# Shaping a minibinder against HypA

The starting design is a helical, 74-residue minibinder that sits mainly against loops of its target, the hydrogenase maturation factor HypA. Every structure and outcome here is computed, and none is measured.

Target sequence: MHELSLCQSLVRQASRVATEHGARHIRRITVHIGQLSGVEPDLMQHAFPFASRGTPAEGAHLEMTLCPVRVYCPQCNRDSEVAANRLNCPHCGHWQTLLSGGEELLLASIDLDAPKPAHKAAQSPTSSPH

Starting binder: SPERDREVRREAEEFFRRILNPESQEDLERILAEARRYLEREGPDVAPIFREVFAADRAAHARLFVILKELGQN

The two are predicted to dock like this:
């Protein structure tokens, strides 16, 4: 499944960031998904628990922001939201516009638990190096 | 077949060239409708060749993506 592979890649990236910041758990992963990306949000949501199992991302909330198609019109110098099947400038009708949004598949942010403060070693029963 | 693949590629390149150089909005819409009919008639086997050809221009590739999605070939 394409979405499962994407979730695994996102989880690996998020886990690396969490480890680098000394966090043991990721609270939330935010992904931007464009209408032109070919990714199905519902399938990603279903794959995420499987992909995140046994990682710092287990139990994290996967938040997906759906990004509209946007174009820049070189005649109007405007950036506008448009329908995916009509890329014309909505202000002047110019058909040779430039895509400026809608292709996103992006790990936008990761919310981590705060790193735990150091404790005296005698009171800390475990550490889990990777 | 290699002969069919070469023919499909020529057609894809012709559609791509026309989509990049339409005479008007109405001409662009006509070209896209022609491409849609071709893709619908030929079936999903030709879509990879079209994706490869159209990848050279982001907007053209986006237009192809929408056509393929509407045909259930994405």
């Amino acid at each position: 499944m394409h979405e499962l592979s994407l979730c695994q890649s996102l989880v690996r990236q998020a886990s690396r960031v969490a480890t680098e910041h000394g966090a043991r758990h990721i609270r939330r992963i935010t992904v931007h998904i464009g209408q032109l990306s070919g990714v199905e949000p519902d399938l990603m949501q279903h794959a995420f628990p499987f992909a995140s199992r046994g990682t710092p991302a287990e139990g994290a909330h996967l938040e997906m922001t759906l990004c509209p198609v946007r174009v820049y019109c070189p005649q109007c110098n405007r950036d506008s939201e448009v329908a995916a099947n009509r890329l014309n400038c909505p202000h002047c009708g110019h058909w040779q516009t430039l895509l400026s949004g809608g292709e996103e598949l992006l790990l936008a942010s990761i919310d981590l638990d705060a790193p735990k403060p150091a404790h005296k070693a005698a009171q800390s029963p475990t550490s889990s190096p990777h | 077949s290699p002969e069919r693949d070469r023919e499909v590629r020529r057609e894809a390149e012709e559609f791509f060239r026309r989509i990049l150089n339409p005479e008007s909005q109405e001409d662009l819409e006509r070209i896209l409708a022609e491409a849609r009919r071709y893709l619908e008639r030929e079936g999903p086997d030709v879509a990879p060749i079209f994706r490869e050809v159209f990848a050279a221009d982001r907007a053209a590739h986006a237009r192809l993506f929408v056509i393929l999605k509407e045909l259930g070939q994405n």

On the binder's helix 2, Gln25 hydrogen-bonds to target Asn88, and Glu29 forms a salt bridge with target Arg86. Gln25, Leu28 and the loop residue Pro22 rest against target Trp95.

On helix 4, Arg58 pairs with target Glu103 and lies along target Leu99, hydrogen-bonding to its backbone. Ala62 and Phe65 cover target Leu36, Arg63 meets target Leu87, and Val66 touches target Ala84 and Asn85.

## Candidate 1

What happens with isoleucine in place of Phe65, threonine in place of Lys69 and serine in place of Glu70?

Result: These helix 4 edits are expected to hurt relative to the start. Phe65 covers target Leu36 and Gly38, while the other two positions make little or no contact. The candidate cannot be placed reliably, so the cause stays open.

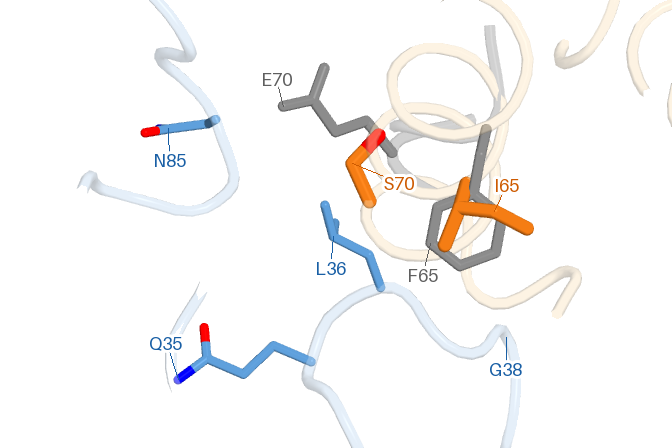
Isoleucine in place of Phe65 and serine in place of Glu70 near target Leu36, Gly38 and Asn85, with old side chains gray, new ones orange and target residues blue. Here and below, any dashes link polar atoms that lie close in one sampled model; the description keeps to bonds found in a majority of the models.

## Candidate 2

How about leucine in place of Phe16 and valine in place of Phe65?

Result: The pair is predicted to bind worse. Phe16, on helix 1, has no lasting target contact. Valine may cover target Leu36 less well than phenylalanine, though its placement is uncertain.

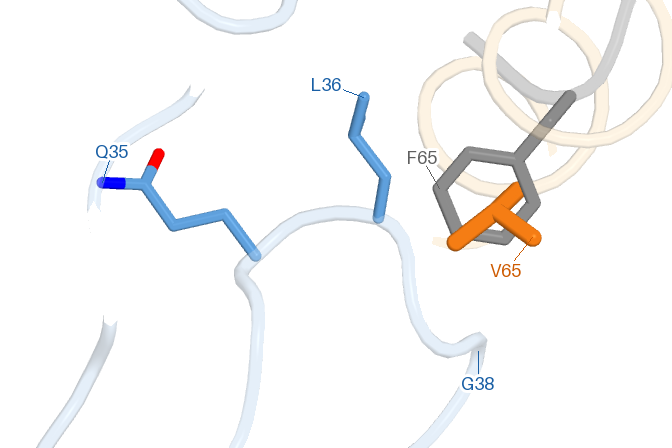
Valine in place of Phe65, near target Gln35, Leu36 and Gly38.

## Candidate 3

What follows from lysine in place of Arg58 and serine in place of Val66?

Result: This candidate comes out far behind in the prediction, with no dependable pose. Lysine keeps the charge but may not bond to both target Glu103 and the target's Leu99 backbone. Serine also offers less nonpolar surface to target Ala84.

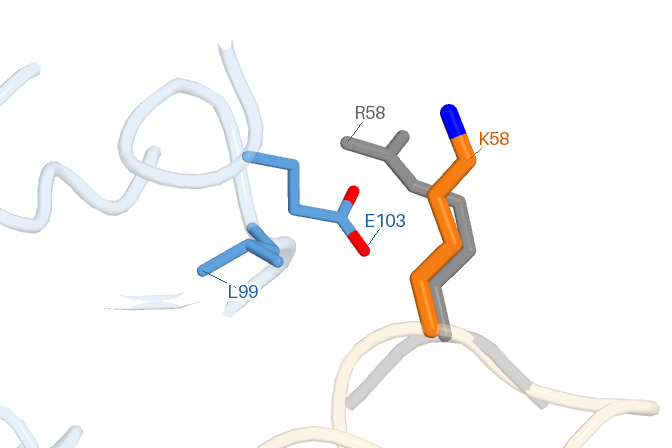
Lysine in place of Arg58, near target Leu99 and Glu103.

## Candidate 4

What about proline in place of Leu20, tyrosine in place of Leu28 and lysine in place of Arg58?

Result: The set is computed to be strongly unfavorable. Its contacts are unresolved, but proline could distort helix 1, tyrosine could crowd target Trp95, and lysine lacks arginine's broad hydrogen-bonding tip.

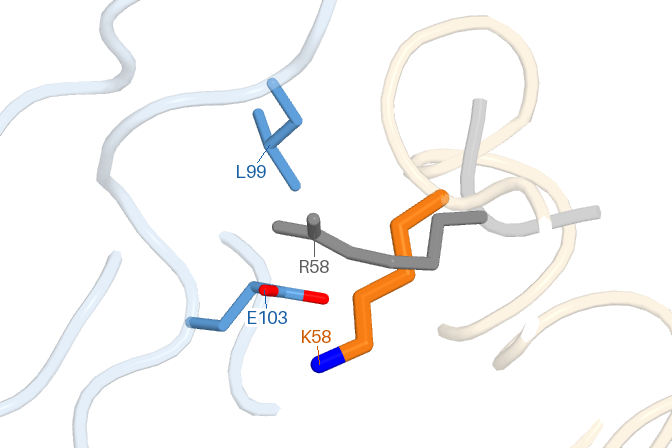
Lysine in place of Arg58, beside target Leu99 and Glu103.

## Candidate 5

How does the binder fare with tyrosine in place of Gln25, glutamine in place of Glu29 and isoleucine in place of Ala62?

Result: Predicted binding is much worse, and no clear arrangement emerges. Neutral glutamine cannot keep the salt bridge to target Arg86. The two bulkier residues may also fit poorly against target Asn88 and Leu36.

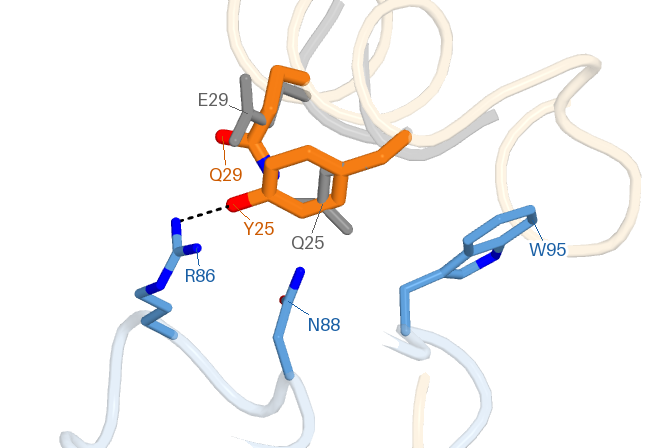
Tyrosine in place of Gln25 and glutamine in place of Glu29, near target Arg86, Asn88 and Trp95.

## Candidate 6

What comes of tyrosine in place of Leu20, histidine in place of Gln25, serine in place of Val66 and threonine in place of Glu70?

Result: Together they are expected to hurt badly. Leu20 and Glu70 only graze the target, so disturbing Gln25's hydrogen bond or Val66's packing seems likelier to matter. The model is too uncertain to confirm either.

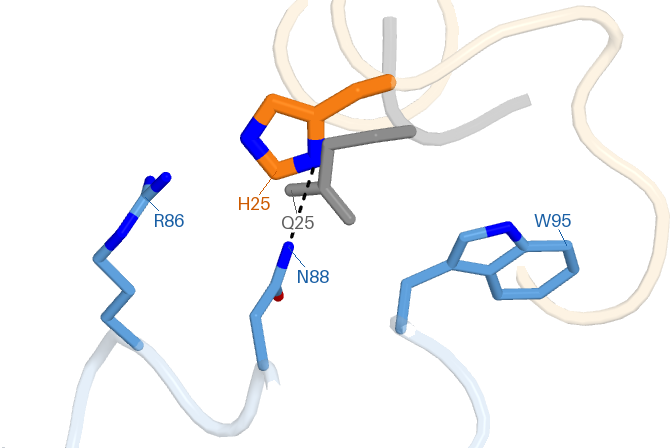
Histidine in place of Gln25, near target Arg86, Asn88 and Trp95.

## Candidate 7

What is the effect of phenylalanine in place of Leu20, glutamate in place of Arg58 and glutamine in place of Ala59?

Result: The combination is predicted to be severely damaging. There is no trustworthy pose, but reversing the charge at position 58 plausibly turns attraction to target Glu103 into repulsion.

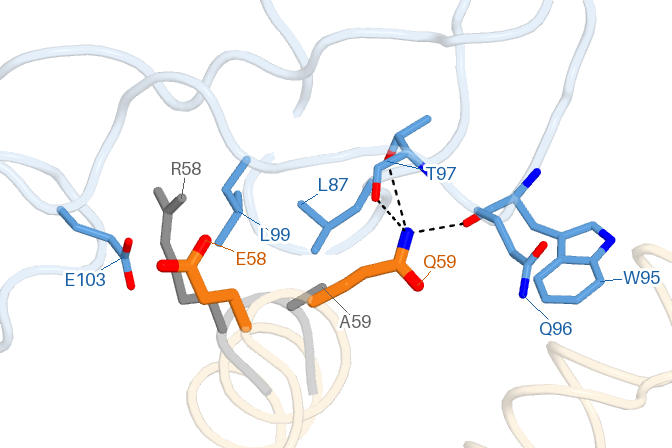
Glutamate in place of Arg58 and glutamine in place of Ala59, near target Leu87, Thr97, Leu99 and Glu103.

## Candidate 8

How about lysine in place of Arg63 and tryptophan in place of Phe65?

Result: The prediction puts this pair far behind and leaves its placement unsettled. Tryptophan may be too large for the surface at target Leu36 and Gly38, and lysine may sit differently on target Leu87.

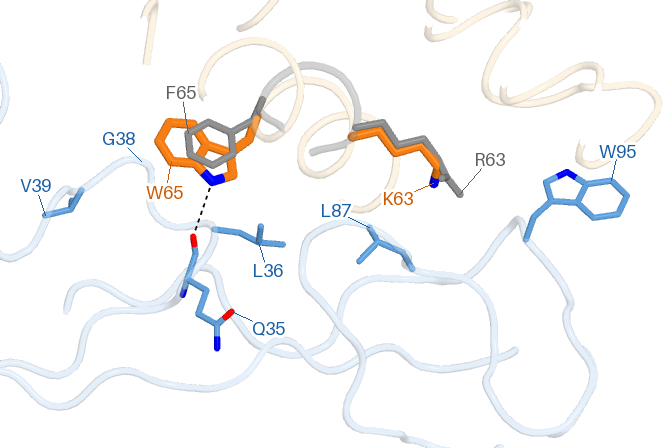
Lysine in place of Arg63 and tryptophan in place of Phe65, near target Leu36, Gly38 and Leu87.

## Candidate 9

What happens with glutamate in place of Gln25 and arginine in place of His61?

Result: This candidate is predicted to bind far better, and it replaces the start as the current lead. Glu25 keeps glutamine's contacts with target Asn88 and Trp95 and adds a salt bridge to target Arg86. On helix 4, where His61 has no stable partner, Arg61 reaches target Glu103. Ala62 also gains contact with target Leu99. Both edits complement a target charge, so neither can claim the gain alone.

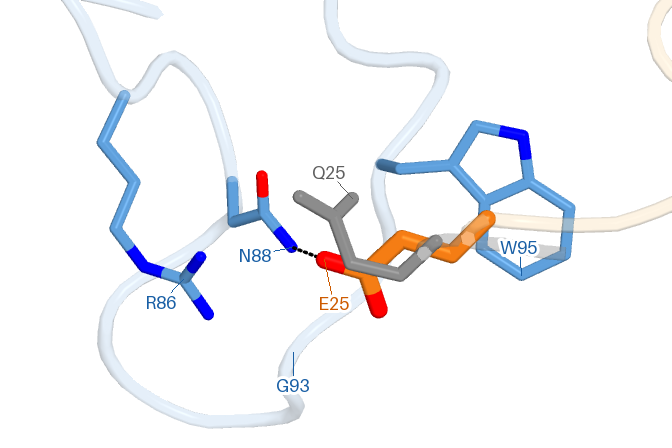
Glutamate in place of Gln25, near target Arg86, Asn88 and Trp95.

## Candidate 10

What follows from glutamine in place of Glu25, leucine in place of Arg61 and lysine in place of Phe65?

Result: Against the current lead, this is computed to be highly unfavorable. Although the pose is unclear, neither new salt bridge can survive, and lysine brings a charge toward nonpolar target Leu36.

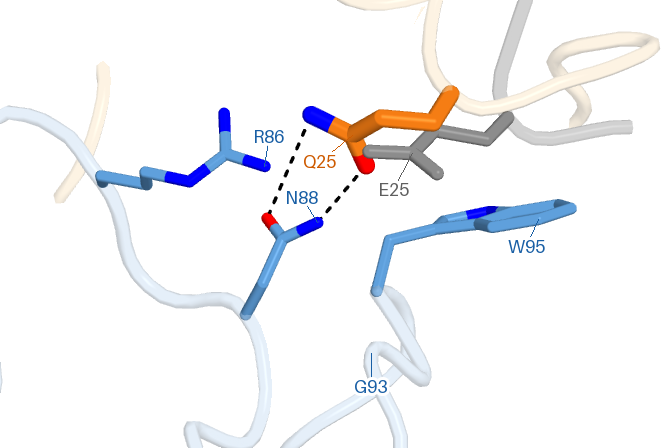
Glutamine in place of Glu25, near target Arg86, Asn88 and Trp95.

## Candidate 11

What about leucine in place of Arg61, methionine in place of Arg63 and isoleucine in place of Phe65?

Result: The edits are expected to hurt greatly. In the current lead, Arg61 pairs with target Glu103 and Arg63 hydrogen-bonds to the backbone of target Trp95. Their nonpolar replacements can do neither, a possible explanation in the absence of a reliable structure.

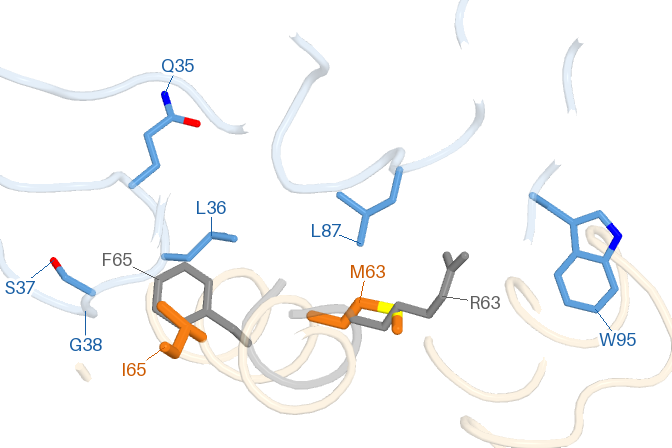
Methionine in place of Arg63 and isoleucine in place of Phe65, near target Leu36, Gly38, Leu87 and Trp95.

## Candidate 12

How does the binder fare with leucine in place of Glu25, leucine in place of Phe65 and lysine in place of Val66?

Result: It is predicted to bind much worse, with no convincing placement. Leu25 cannot make glutamate's polar links to target Arg86 and Asn88, and lysine may be too long for valine's spot beside target Ala84.

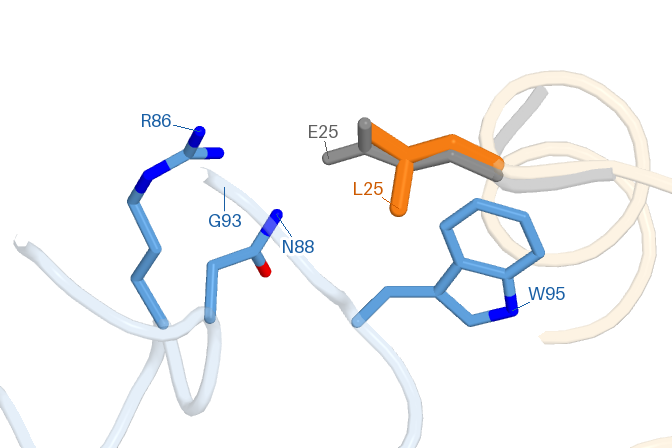
Leucine in place of Glu25, overlaid on the earlier design's pose near target Arg86, Asn88 and Trp95.

## Candidate 13

What comes of arginine in place of Ala59, histidine in place of Arg63 and isoleucine in place of Phe65?

Result: This set comes out ahead in the prediction and becomes the current lead. Where Ala59 only brushes the target, Arg59 lies against target Leu87 and hydrogen-bonds to the backbones of target Trp95 and Thr97, plus that threonine's side chain. His63 now hardly reaches target Leu87, so Arg59 seems to inherit Arg63's role.

Ile65 still covers target Leu36 and Gly38, suggesting that its two earlier setbacks depend on the accompanying edits. Arg61 gains backbone hydrogen bonds to target Leu36 and Ser37, as does Lys69 to target Gln35, while Ala62 leaves target Leu99.

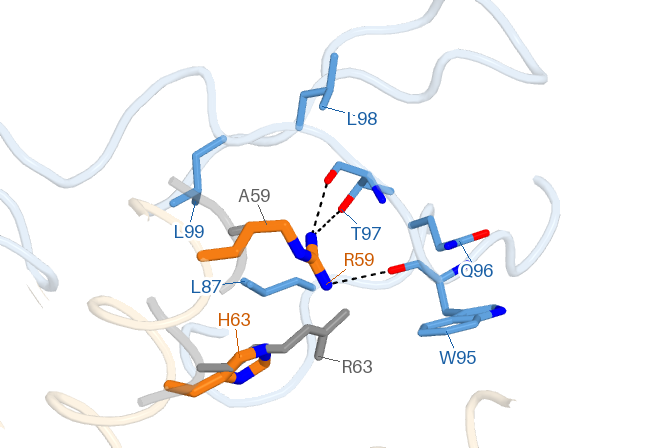
Arginine in place of Ala59 and histidine in place of Arg63, near target Leu87, Trp95 and Thr97.

## Candidate 14

What is the effect of alanine in place of Arg58, glutamine in place of Arg59, phenylalanine in place of Arg61 and lysine in place of Ile65?

Result: These edits are predicted to be very damaging. The new contacts cannot be read with confidence, but removing these arginines eliminates their salt bridges to target Glu103 and probably much of their backbone bonding.

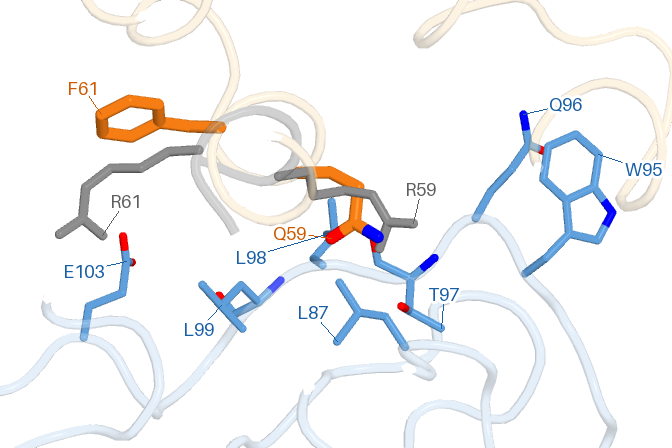
Glutamine in place of Arg59 and phenylalanine in place of Arg61, near target Leu87, Trp95, Thr97 and Glu103.

## Candidate 15

How about glutamine in place of Glu25, serine in place of Arg58, arginine in place of His63 and lysine in place of Ile65?

Result: The candidate falls far behind in the prediction, and its pose is doubtful. Restoring Arg63 apparently cannot offset lost charge pairs with target Arg86 and Glu103, together with a lysine beside target Leu36.

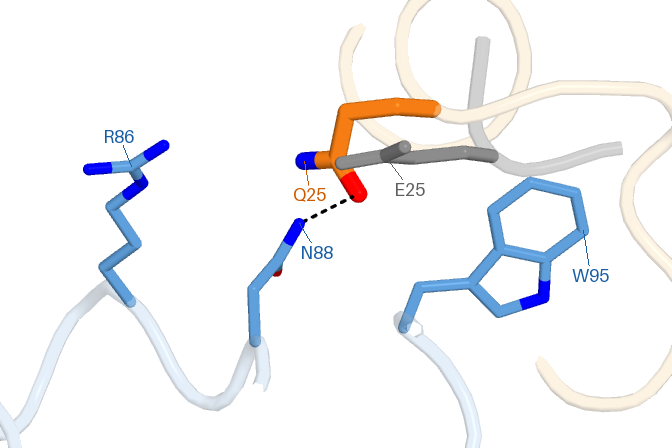
Glutamine in place of Glu25, beside target Arg86, Asn88 and Trp95.

## Candidate 16

What happens with alanine in place of Pro22, proline in place of Glu23, leucine in place of Ala35 and serine in place of Asn74?

Result: The edits are expected to help, and all are kept. In the binder's loops, Ala22 retains only a light touch on target Trp95, Pro23 gains one, and Ser74 loses asparagine's hydrogen bond and packing with target Glu40. Leu35, on helix 2, makes no consistent target contact, while Arg59 gains packing against target Thr97. These contacts do not readily explain the gain, though proline might stiffen its loop.

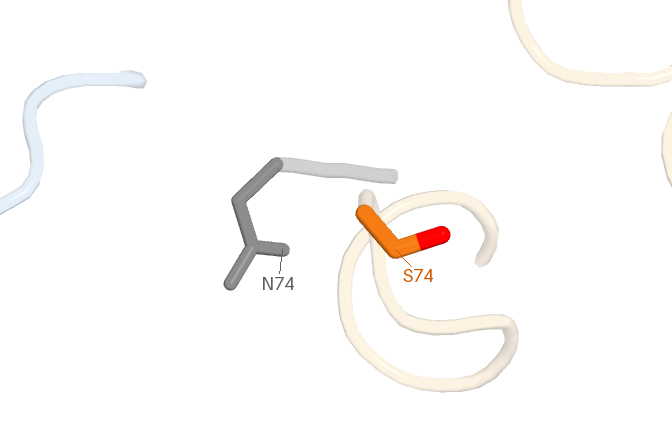
Serine in place of Asn74, with the old binder overlaid on the new pose and no target residue close enough to draw.

## What HypA wants from a binder

Candidate 16 is the best design overall, combining its own edits with those of candidates 9 and 13. It has a confidently modelled interface and is predicted to bind far better than the start.

Final binder: SPERDREVRREAEEFFRRILNAPSEEDLERILAELRRYLEREGPDVAPIFREVFAADRRARAHLIVILKELGQS

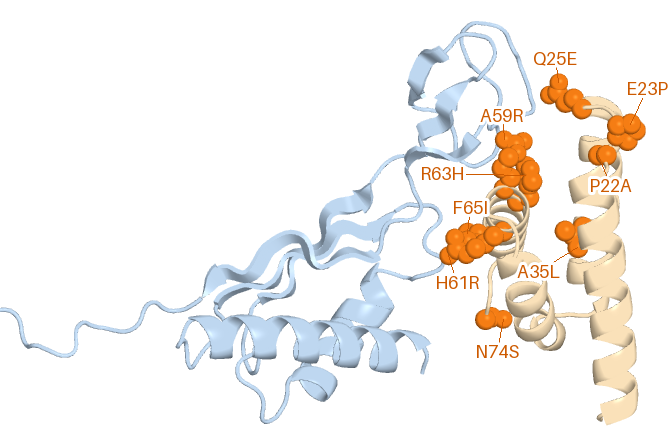
The final complex, with HypA pale blue, the binder pale orange and side chains that differ from the start as orange spheres.

Because edits always come in groups, preferences at single positions are inferences. On helix 2, the predictions favor glutamate at 25, facing target Arg86 and Asn88, and leucine at 28 against target Trp95. On helix 4, they favor arginines at 58, 59 and 61. Each hydrogen-bonds to the target's backbone, as does Lys69, and those at 58 and 61 also pair with target Glu103.

The predictions also favor modest nonpolar side chains: Ala62 and Ile65 over target Leu36, and Val66 beside target Ala84 and Asn85. They disfavor combinations that replace Arg58, even with lysine, remove the charges at 25 or 61, put lysine or tryptophan at 65, or make position 66 polar.